Designing a minibinder against the antitoxin HigA

The target is HigA, an HTH-type transcriptional regulator and antitoxin from Planctomycetia.

Target sequence: MSAKTKFGLKAKDRDSYLELIQLFPLASIKSEAHLAEAQRVIDELSARENLDDGEGMYLDALSDLIEVYEDLHHKIESASDADLLRHLMDSKGVTQADVHRGTGLPKSTISEVLAGKKPFSRKMIRELAQFFNVDVSILTVNL

Starting minibinder sequence: MSIEERIEEAVDEVIDLRIKLEKSDELDRRKRYHFRFVFHMKKLKKLVEESGEDNPAVRAFLEIMEEKAPEFKEEIEEESQ

Backbone model:
Amino acid sequence: MSAKTKFGLKAKDRDSYLELIQLFPLASIKSEAHLAEAQRVIDELSARENLDDGEGMYLDALSDLIEVYEDLHHKIESASDADLLRHLMDSKGVTQADVHRGTGLPKSTISEVLAGKKPFSRKMIRELAQFFNVDVSILTVNL
Amino acid sequence: MSIEERIEEAVDEVIDLRIKLEKSDELDRRKRYHFRFVFHMKKLKKLVEESGEDNPAVRAFLEIMEEKAPEFKEEIEEESQ
Repeated sequence: MSAKTKFGLKAKDRDSYLELIQLFPLASIKSEAHLAEAQRVIDELSARENLDDGEGMYLDALSDLIEVYEDLHHKIESASDADLLRHLMDSKGVTQADVHRGTGLPKSTISEVLAGKKPFSRKMIRELAQFFNVDVSILTVNL
Repeated sequence: MSIEERIEEAVDEVIDLRIKLEKSDELDRRKRYHFRFVFHMKKLKKLVEESGEDNPAVRAFLEIMEEKAPEFKEEIEEESQ
């Protein structure tokens, strides 16, 4: 295997990654006490301004392990498509009629989304992102 | 995996993290999603530079997200008060 894998690290970044492994191993989180320690590690390292790629990879992986535990024990409600659309309209000062004119989406479709009766479609996401001049990630809730 | 496929995967990661950040109201989760968002944004930027190709949609995406990143950091810092 060549040294060029898409998930490999340069030597100095590898040293940072391995140092963090030695200090706080990446392992399944099985308790609230372990979760609290893991979050403290996140807080301490993420407060630094310039993390290298090894540190970033470690923290990204640790965050995944934390999320697995949290999803089993501490579910969080997601904002709806309706809430996101309403937020964008309020922040930009536009009405449903403005959205209709700017996107071509039927007024009934806009109304149904705001009422929580209809999720965003992929077509709607592209048109809304263009109209609001925002990234598509704001709008991609249930694709 | 091609550079284009790696870019698409990185875009998907950034989108997912942005959604999680927007949808979460618990401070520790928001801190982690924000950090990961910044990290994966930097990764995406490097991939786009490596490609050398003109990717206007991805460049527009990056510009929007880079403008928003400081705002997210400030929101989380205020929540920590």

Nothing here rests on a binding experiment: every structure and outcome is computed.

What happens when the binder's Arg32 is changed to Met? This arginine, on helix 2, hydrogen-bonds to the target's Gln39, rests against Ile42, Ser63 and Ile66, and forms a salt bridge with Glu70. The variant is predicted to bind more weakly than the starting design, which remains the reference, meaning the best design so far. It cannot be placed reliably on the target. Methionine is long and flexible but uncharged, so the missing polar tip is the likely cause.

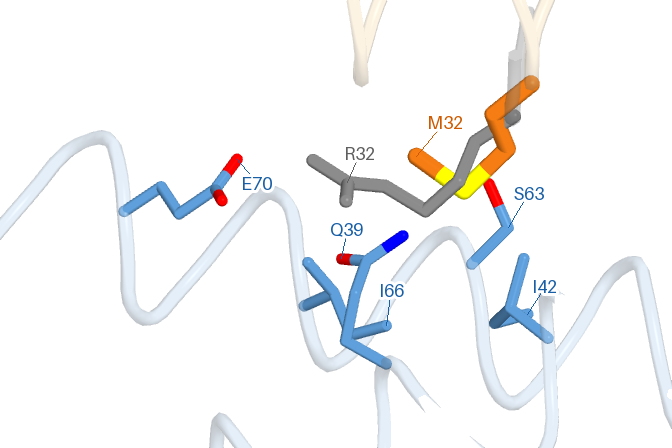
Arg32 to Met beside the target's Gln39, Ile66 and Glu70, with the old side chain gray, the new one orange and target residues blue. Only one of the repeated predictions is pictured each time, with dashes for its possible hydrogen bonds; the text follows the consensus of the predictions, so the two can differ.

How does the binder fare with Lys20 to Gln, Arg36 to His and Ile64 to Arg? Lys20, on helix 1, pairs with the target's Glu67. Arg36, on helix 2, forms salt bridges with the target's Asp60, Asp64 and Glu67 and touches Ser63, while Ile64, on helix 3, has no lasting target contact. This step scores far below the reference, and its binding position is uncertain. Removing positive charge from an acidic surface is a plausible reason, though no single swap can be blamed.

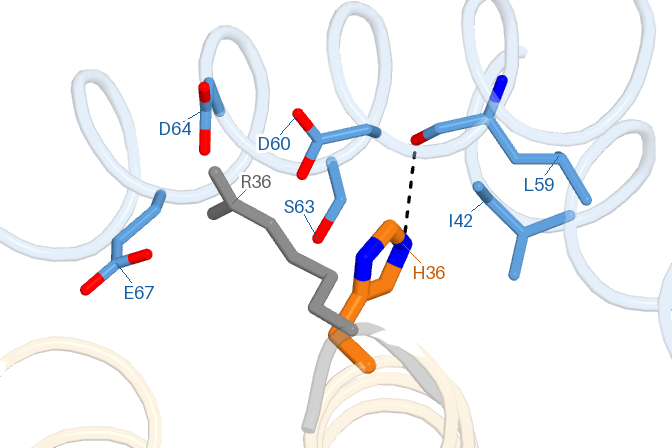
Arg36 to His, with the target's Asp60, Ser63, Asp64 and Glu67.

What about Arg32 to Phe, which puts a ring where arginine reaches the target's Gln39 and Glu70? The result is expected to be a much weaker binder. No dependable arrangement of the complex emerges. Phenylalanine lacks the charge, as methionine does, and its rigid bulk may also fit poorly where a slender chain lay.

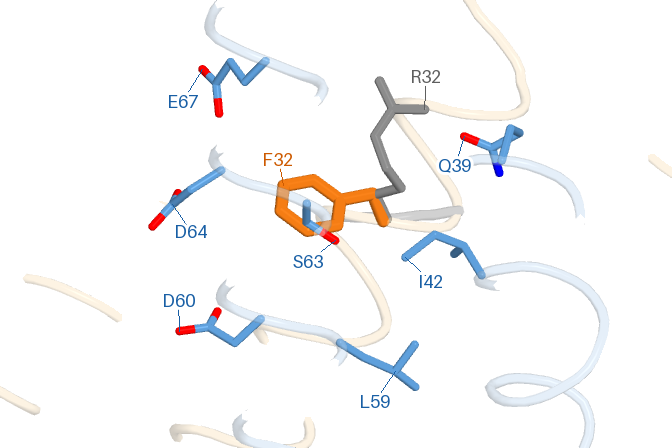
Arg32 to Phe, laid onto the reference pose near the target's Gln39, Ile42 and Ser63.

What follows from Phe39 to Arg together with His40 to Gly? On helix 2, Phe39 lies against the target's Gly56, Met57 and Asp60, and His40 touches and hydrogen-bonds to that same aspartate. The pair is predicted to be harmful. The new contacts cannot be read with confidence, but the step removes an aromatic surface and a hydrogen-bonding side chain, and glycine tends to loosen helices. Any of these could contribute.

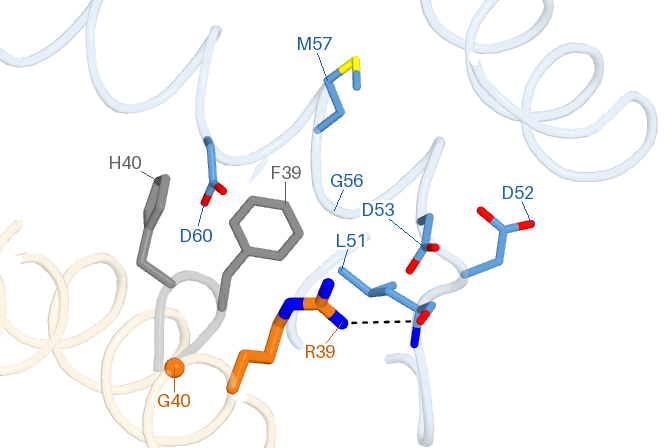
Phe39 to Arg and His40 to Gly, facing the target's Gly56, Met57 and Asp60.

Does Met65 to Gln make a difference? This methionine, on the binder's helix 3, makes no consistent contact with the target. The variant is predicted to bind more tightly and becomes the reference. Gln65 has no steady partner either, but the binder shifts: its Ile15 meets the target's Ile138, its Ile19 meets Leu84, and its Asp12 nears the like-charged Asp135. The benefit may come indirectly from the new hydrophobic packing, though the contacts do not explain the shift.

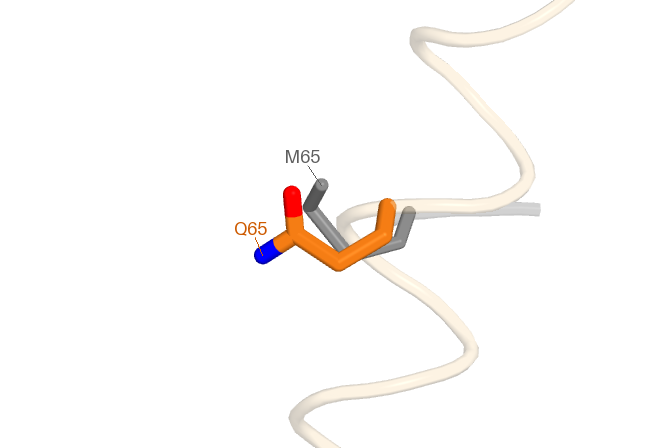
Met65 to Gln, with the old binder laid onto the new pose and no target residue near enough to draw.

What is the effect of combining Lys20 to Arg, Arg29 to Lys and Arg32 to Val? Lys20 pairs with the target's Glu67. Arg29, on helix 2, touches the target's Ile76 and shares Glu70 as a salt-bridge partner with Arg32, which keeps its earlier contacts. The combination is expected to hurt badly, and it yields no trustworthy pose. Short, uncharged valine is the natural suspect because the other swaps preserve charge, but this step does not isolate it.

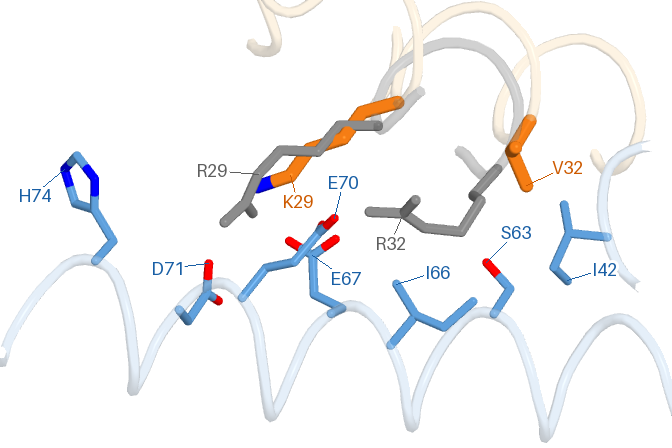
Arg32 to Val and Arg29 to Lys, near the target's Ile66, Glu70 and Asp71.

How does Lys23 to Asn compare? In the reference, this helix 1 lysine leans on the target's Ala79. The swap is predicted to be harmless, but brings no gain and is not kept. Asn23 has no regular partner, and the binder moves, giving up the packing of its Ile15 and Ile19 along with the like-charge approach of its Asp12. Those changes may roughly cancel.

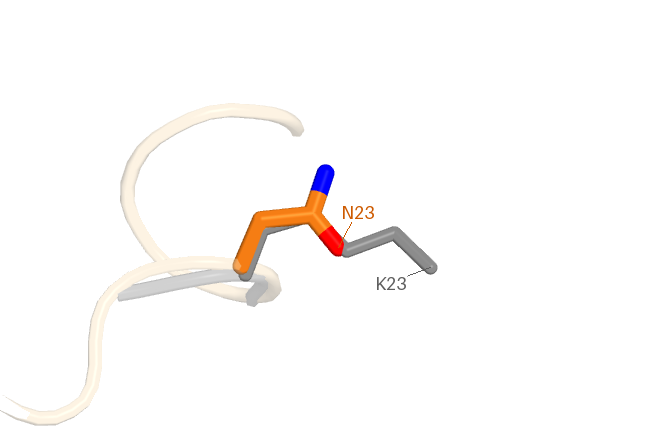
Lys23 to Asn, with the old binder laid onto the new pose and no target residue within drawing range.

What comes of Asp16 to Glu, Asp25 to Thr and His40 to Tyr? Neither Asp16, on helix 1, nor Asp25, in a loop, steadily touches the target, whereas His40 hydrogen-bonds to the target's Asp60. The step scores about level with the reference, which stays. The pose shifts, and Tyr40 makes the same kinds of contact with Asp60 as histidine did, suggesting that this position tolerates another hydrogen-bonding ring.

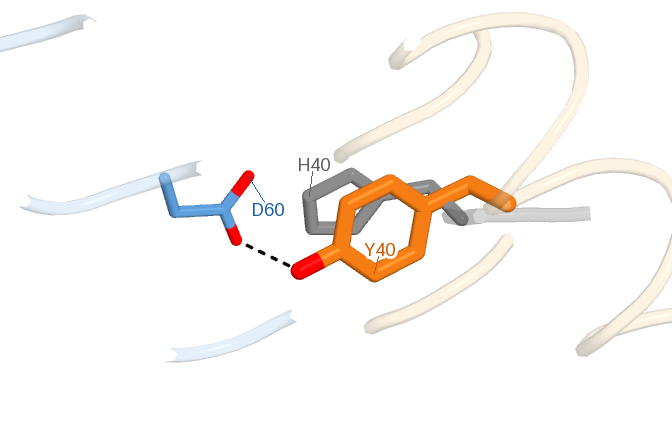
His40 to Tyr beside the target's Asp60.

Where do Ser2 to Asp and Arg32 to Asp leave the binder? Ser2, near the start of the chain, only grazes the target's Lys6, while Arg32 links the target's Gln39 and Glu70. This variant is predicted to bind far more weakly, with no well-defined placement. Aspartate at position 32 would bring negative charge toward Glu70, so repulsion is a likely factor, although Asp2 may share responsibility.

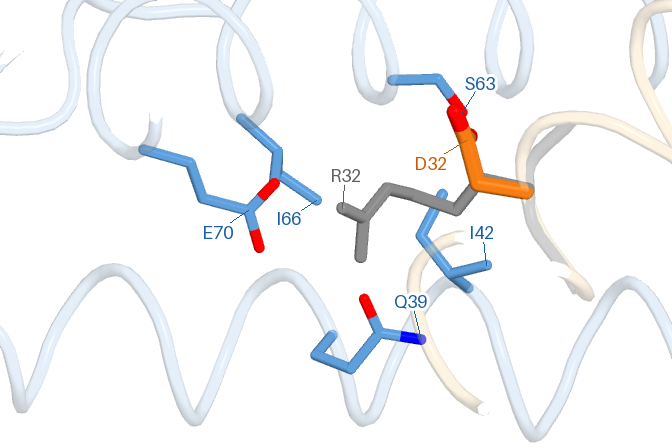
Arg32 to Asp, laid onto the reference pose among the target's Gln39, Ser63 and Glu70.

Does Met1 to Asn change anything? The binder's first residue hydrogen-bonds through its backbone to the target's Lys6. Predicted binding is about the same, and the swap is left behind. Asn1 just brushes Lys6 and some helix 1 contacts rearrange, so this end of the chain probably contributes little.

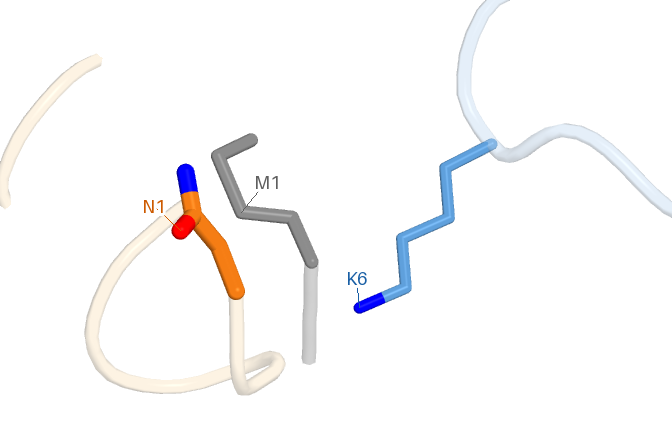
Met1 to Asn next to the target's Lys6.

What do Asp25 to Ser and Asp28 to Asn do together? The loop residue Asp25 has no stable partner, and Asp28, on helix 2, sits against the target's Gln39, close to the negatively charged Asp43. The variant is expected to be a stronger binder, and both swaps enter the reference. Asn28 keeps the Gln39 contact without the charge conflict, and Ser25 lightly touches the target's Glu77. In the shifted pose, the binder's Lys23 pairs with the target's Asp81. Shedding negative charge near an acidic surface probably helps, though the swaps cannot be credited separately.

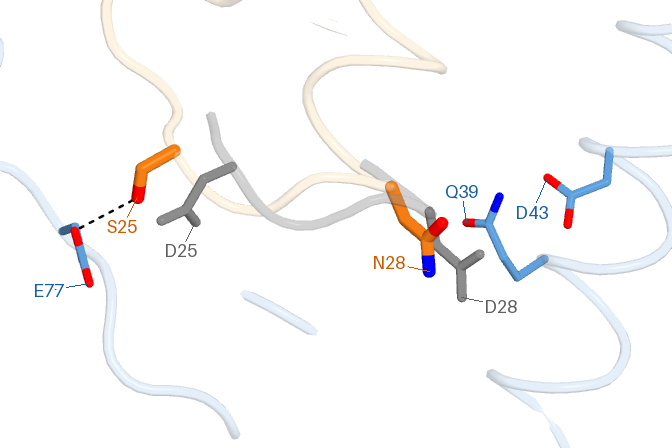
Asp28 to Asn and Asp25 to Ser, with the target's Gln39, Asp43 and Glu77.

How does the design respond to Asp12 to Met with Asn28 to Ser? Asp12, on helix 1, now has no persistent contact, and Asn28 touches the target's Gln39. The pair scores far below the reference. Met12 settles against the target's Val134 and Ile138, Ser28 still touches Gln39, and salt bridges rearrange as the binder moves. These contacts do not explain so large a loss, which shows that added hydrophobic contact is no guarantee of improvement.

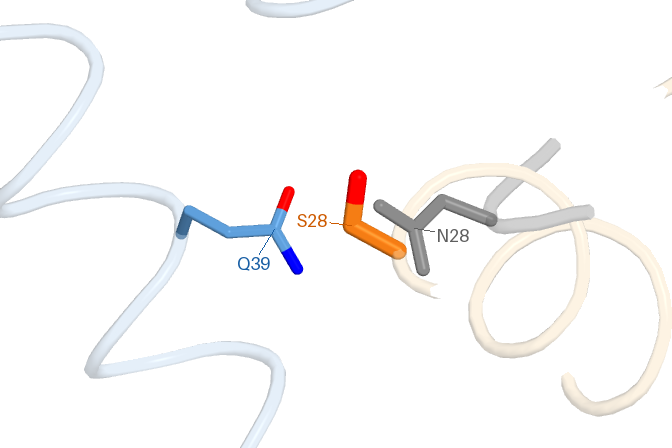
Asn28 to Ser beside the target's Gln39.

What does Arg29 to Ile do? In the current reference, this arginine forms salt bridges with the target's Glu67, Glu70 and Asp71. The swap is predicted to be very harmful, and the binder no longer finds a convincing position. A branched hydrocarbon presumably has little to offer this cluster of carboxylates.

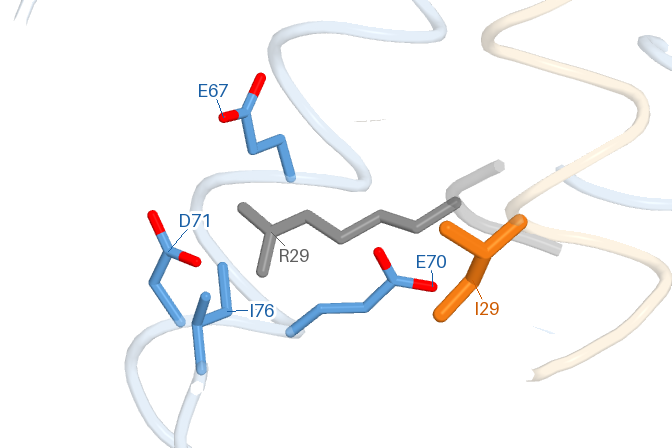
Arg29 to Ile, facing the target's Glu67, Glu70 and Asp71.

And what of Arg29 to Lys, against the same acidic cluster? This variant is predicted to bind more weakly, though the loss is smaller than with isoleucine. In a shifted pose, Lys29 touches the target's Glu70 but forms a salt bridge only with Asp71. Positive charge seems to do part of the job, while arginine's broad guanidinium group can engage neighboring acids at once.

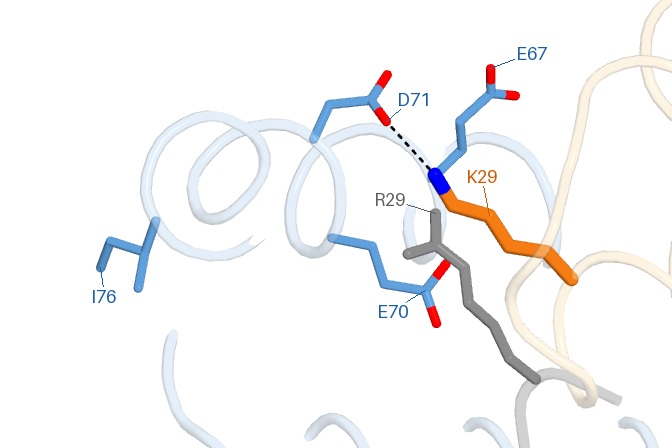
Arg29 to Lys, with the target's Glu67, Glu70 and Asp71.

What results from Phe35 to Leu? This helix 2 ring rests on the target's Ser46, Leu51 and Leu59. The swap is expected to help and is carried into the reference. Leu35 keeps those neighbors and adds the target's Leu45. As the binder resettles, its Lys42 hydrogen-bonds to the target's Asn50, and its Lys23 leaves Asp81 for Leu143. The smaller, more adaptable leucine may fit this hydrophobic patch more closely than a flat ring.

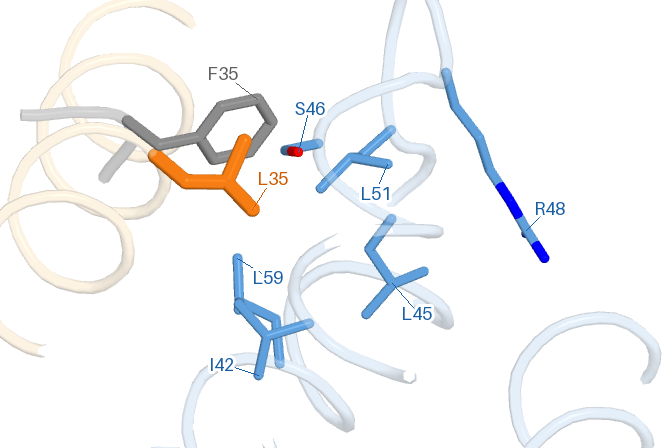
Phe35 to Leu among the target's Leu45, Ser46, Leu51 and Leu59.

How do Lys23 to Asn, Glu26 to Gly and Phe39 to Tyr work out? Lys23 touches the target's Leu143 and hydrogen-bonds to its backbone. The loop residue Glu26 lies near the target's like-charged Glu70, and Phe39 covers the target's Leu51 and Gly56. The step scores above the reference and replaces it. The pose shifts, and Tyr39 retains the ring's packing while adding a hydrogen bond to the target's Asp53. Asn23 and Gly26 make no lasting contacts. Since Lys23 to Asn alone was neutral in an earlier reference, the new hydrogen bond and the removed repulsion are the likelier contributors, though neither is tested alone.

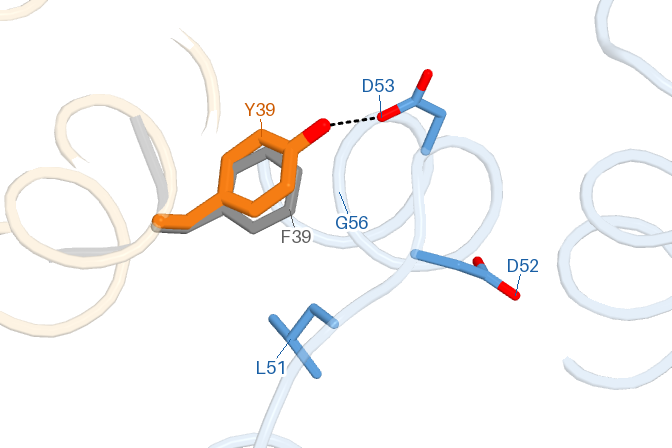
Phe39 to Tyr, with the old binder laid onto the new pose near the target's Leu51, Asp53 and Gly56.

What happens with Arg32 to His and Gln81 to Asp? Arg32 still stretches between the target's Gln39 and Glu70, and Gln81, at the binder's tail, makes only glancing contact with the target's Arg126. The variant is expected to be a weaker binder and is not kept. His32 preserves the packing against the target's Ile42, Ser63 and Ile66 and hydrogen-bonds to Ser63 and Glu70, but loses the salt bridge and the bond to Gln39. A shorter, mostly neutral ring probably replaces arginine only in part, though the tail swap may also matter.

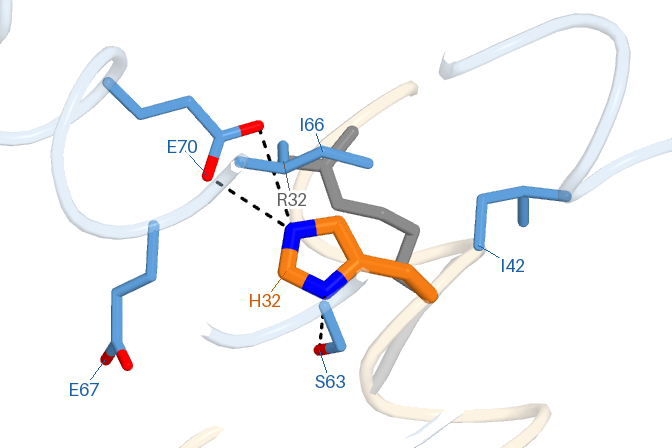
Arg32 to His, with the old binder laid onto the new pose beside the target's Ile42, Ser63, Ile66 and Glu70.

The best design overall carries Lys23 to Asn, Asp25 to Ser, Glu26 to Gly, Asp28 to Asn, Phe35 to Leu, Phe39 to Tyr and Met65 to Gln. It is predicted to bind far more tightly than the starting design, and its interface is modelled with confidence.

Final sequence: MSIEERIEEAVDEVIDLRIKLENSSGLNRRKRYHLRFVYHMKKLKKLVEESGEDNPAVRAFLEIQEEKAPEFKEEIEEESQ

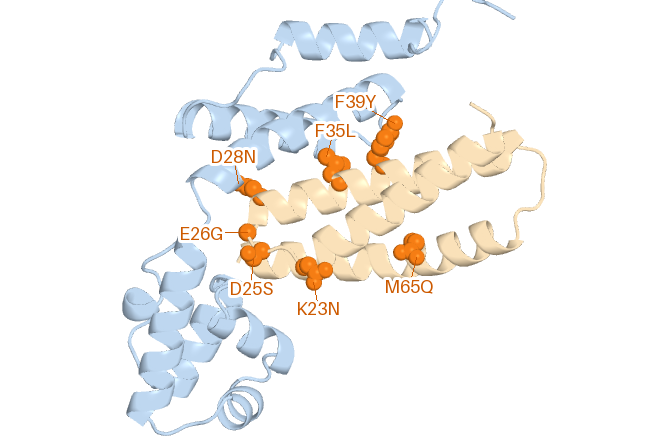
The whole final complex, with the target pale blue, the binder pale orange and the side chains that differ from the start as orange spheres.

The predictions favor a binder whose helix 2 presents arginines to the target's acidic surface. Arg29 engages the target's Glu67, Glu70 and Asp71, and even lysine falls short there. Arg32 combines packing with polar bonds to the target's Gln39 and Glu70, and every variant lacking it scores below its reference. Arg36 pairs with the target's Asp60 and Asp64, although its replacement is tested only alongside other swaps.

Farther along that helix, the predictions favor leucine at position 35 against the target's Leu45 and Leu59, and a ring at position 39, where tyrosine can also reach the target's Asp53. A hydrogen-bonding ring at position 40 suits the target's Asp60, and Lys42 adds bonds to the target's Asn50 and the backbone of Glu49. The better designs also have neutral residues in place of the acids at binder positions 25, 26 and 28. The changes to avoid, by these predictions, are trading the interface arginines for hydrophobic, shorter or acidic side chains, stripping the rings from positions 39 and 40 together, and adding negative charge beside the target's carboxylates.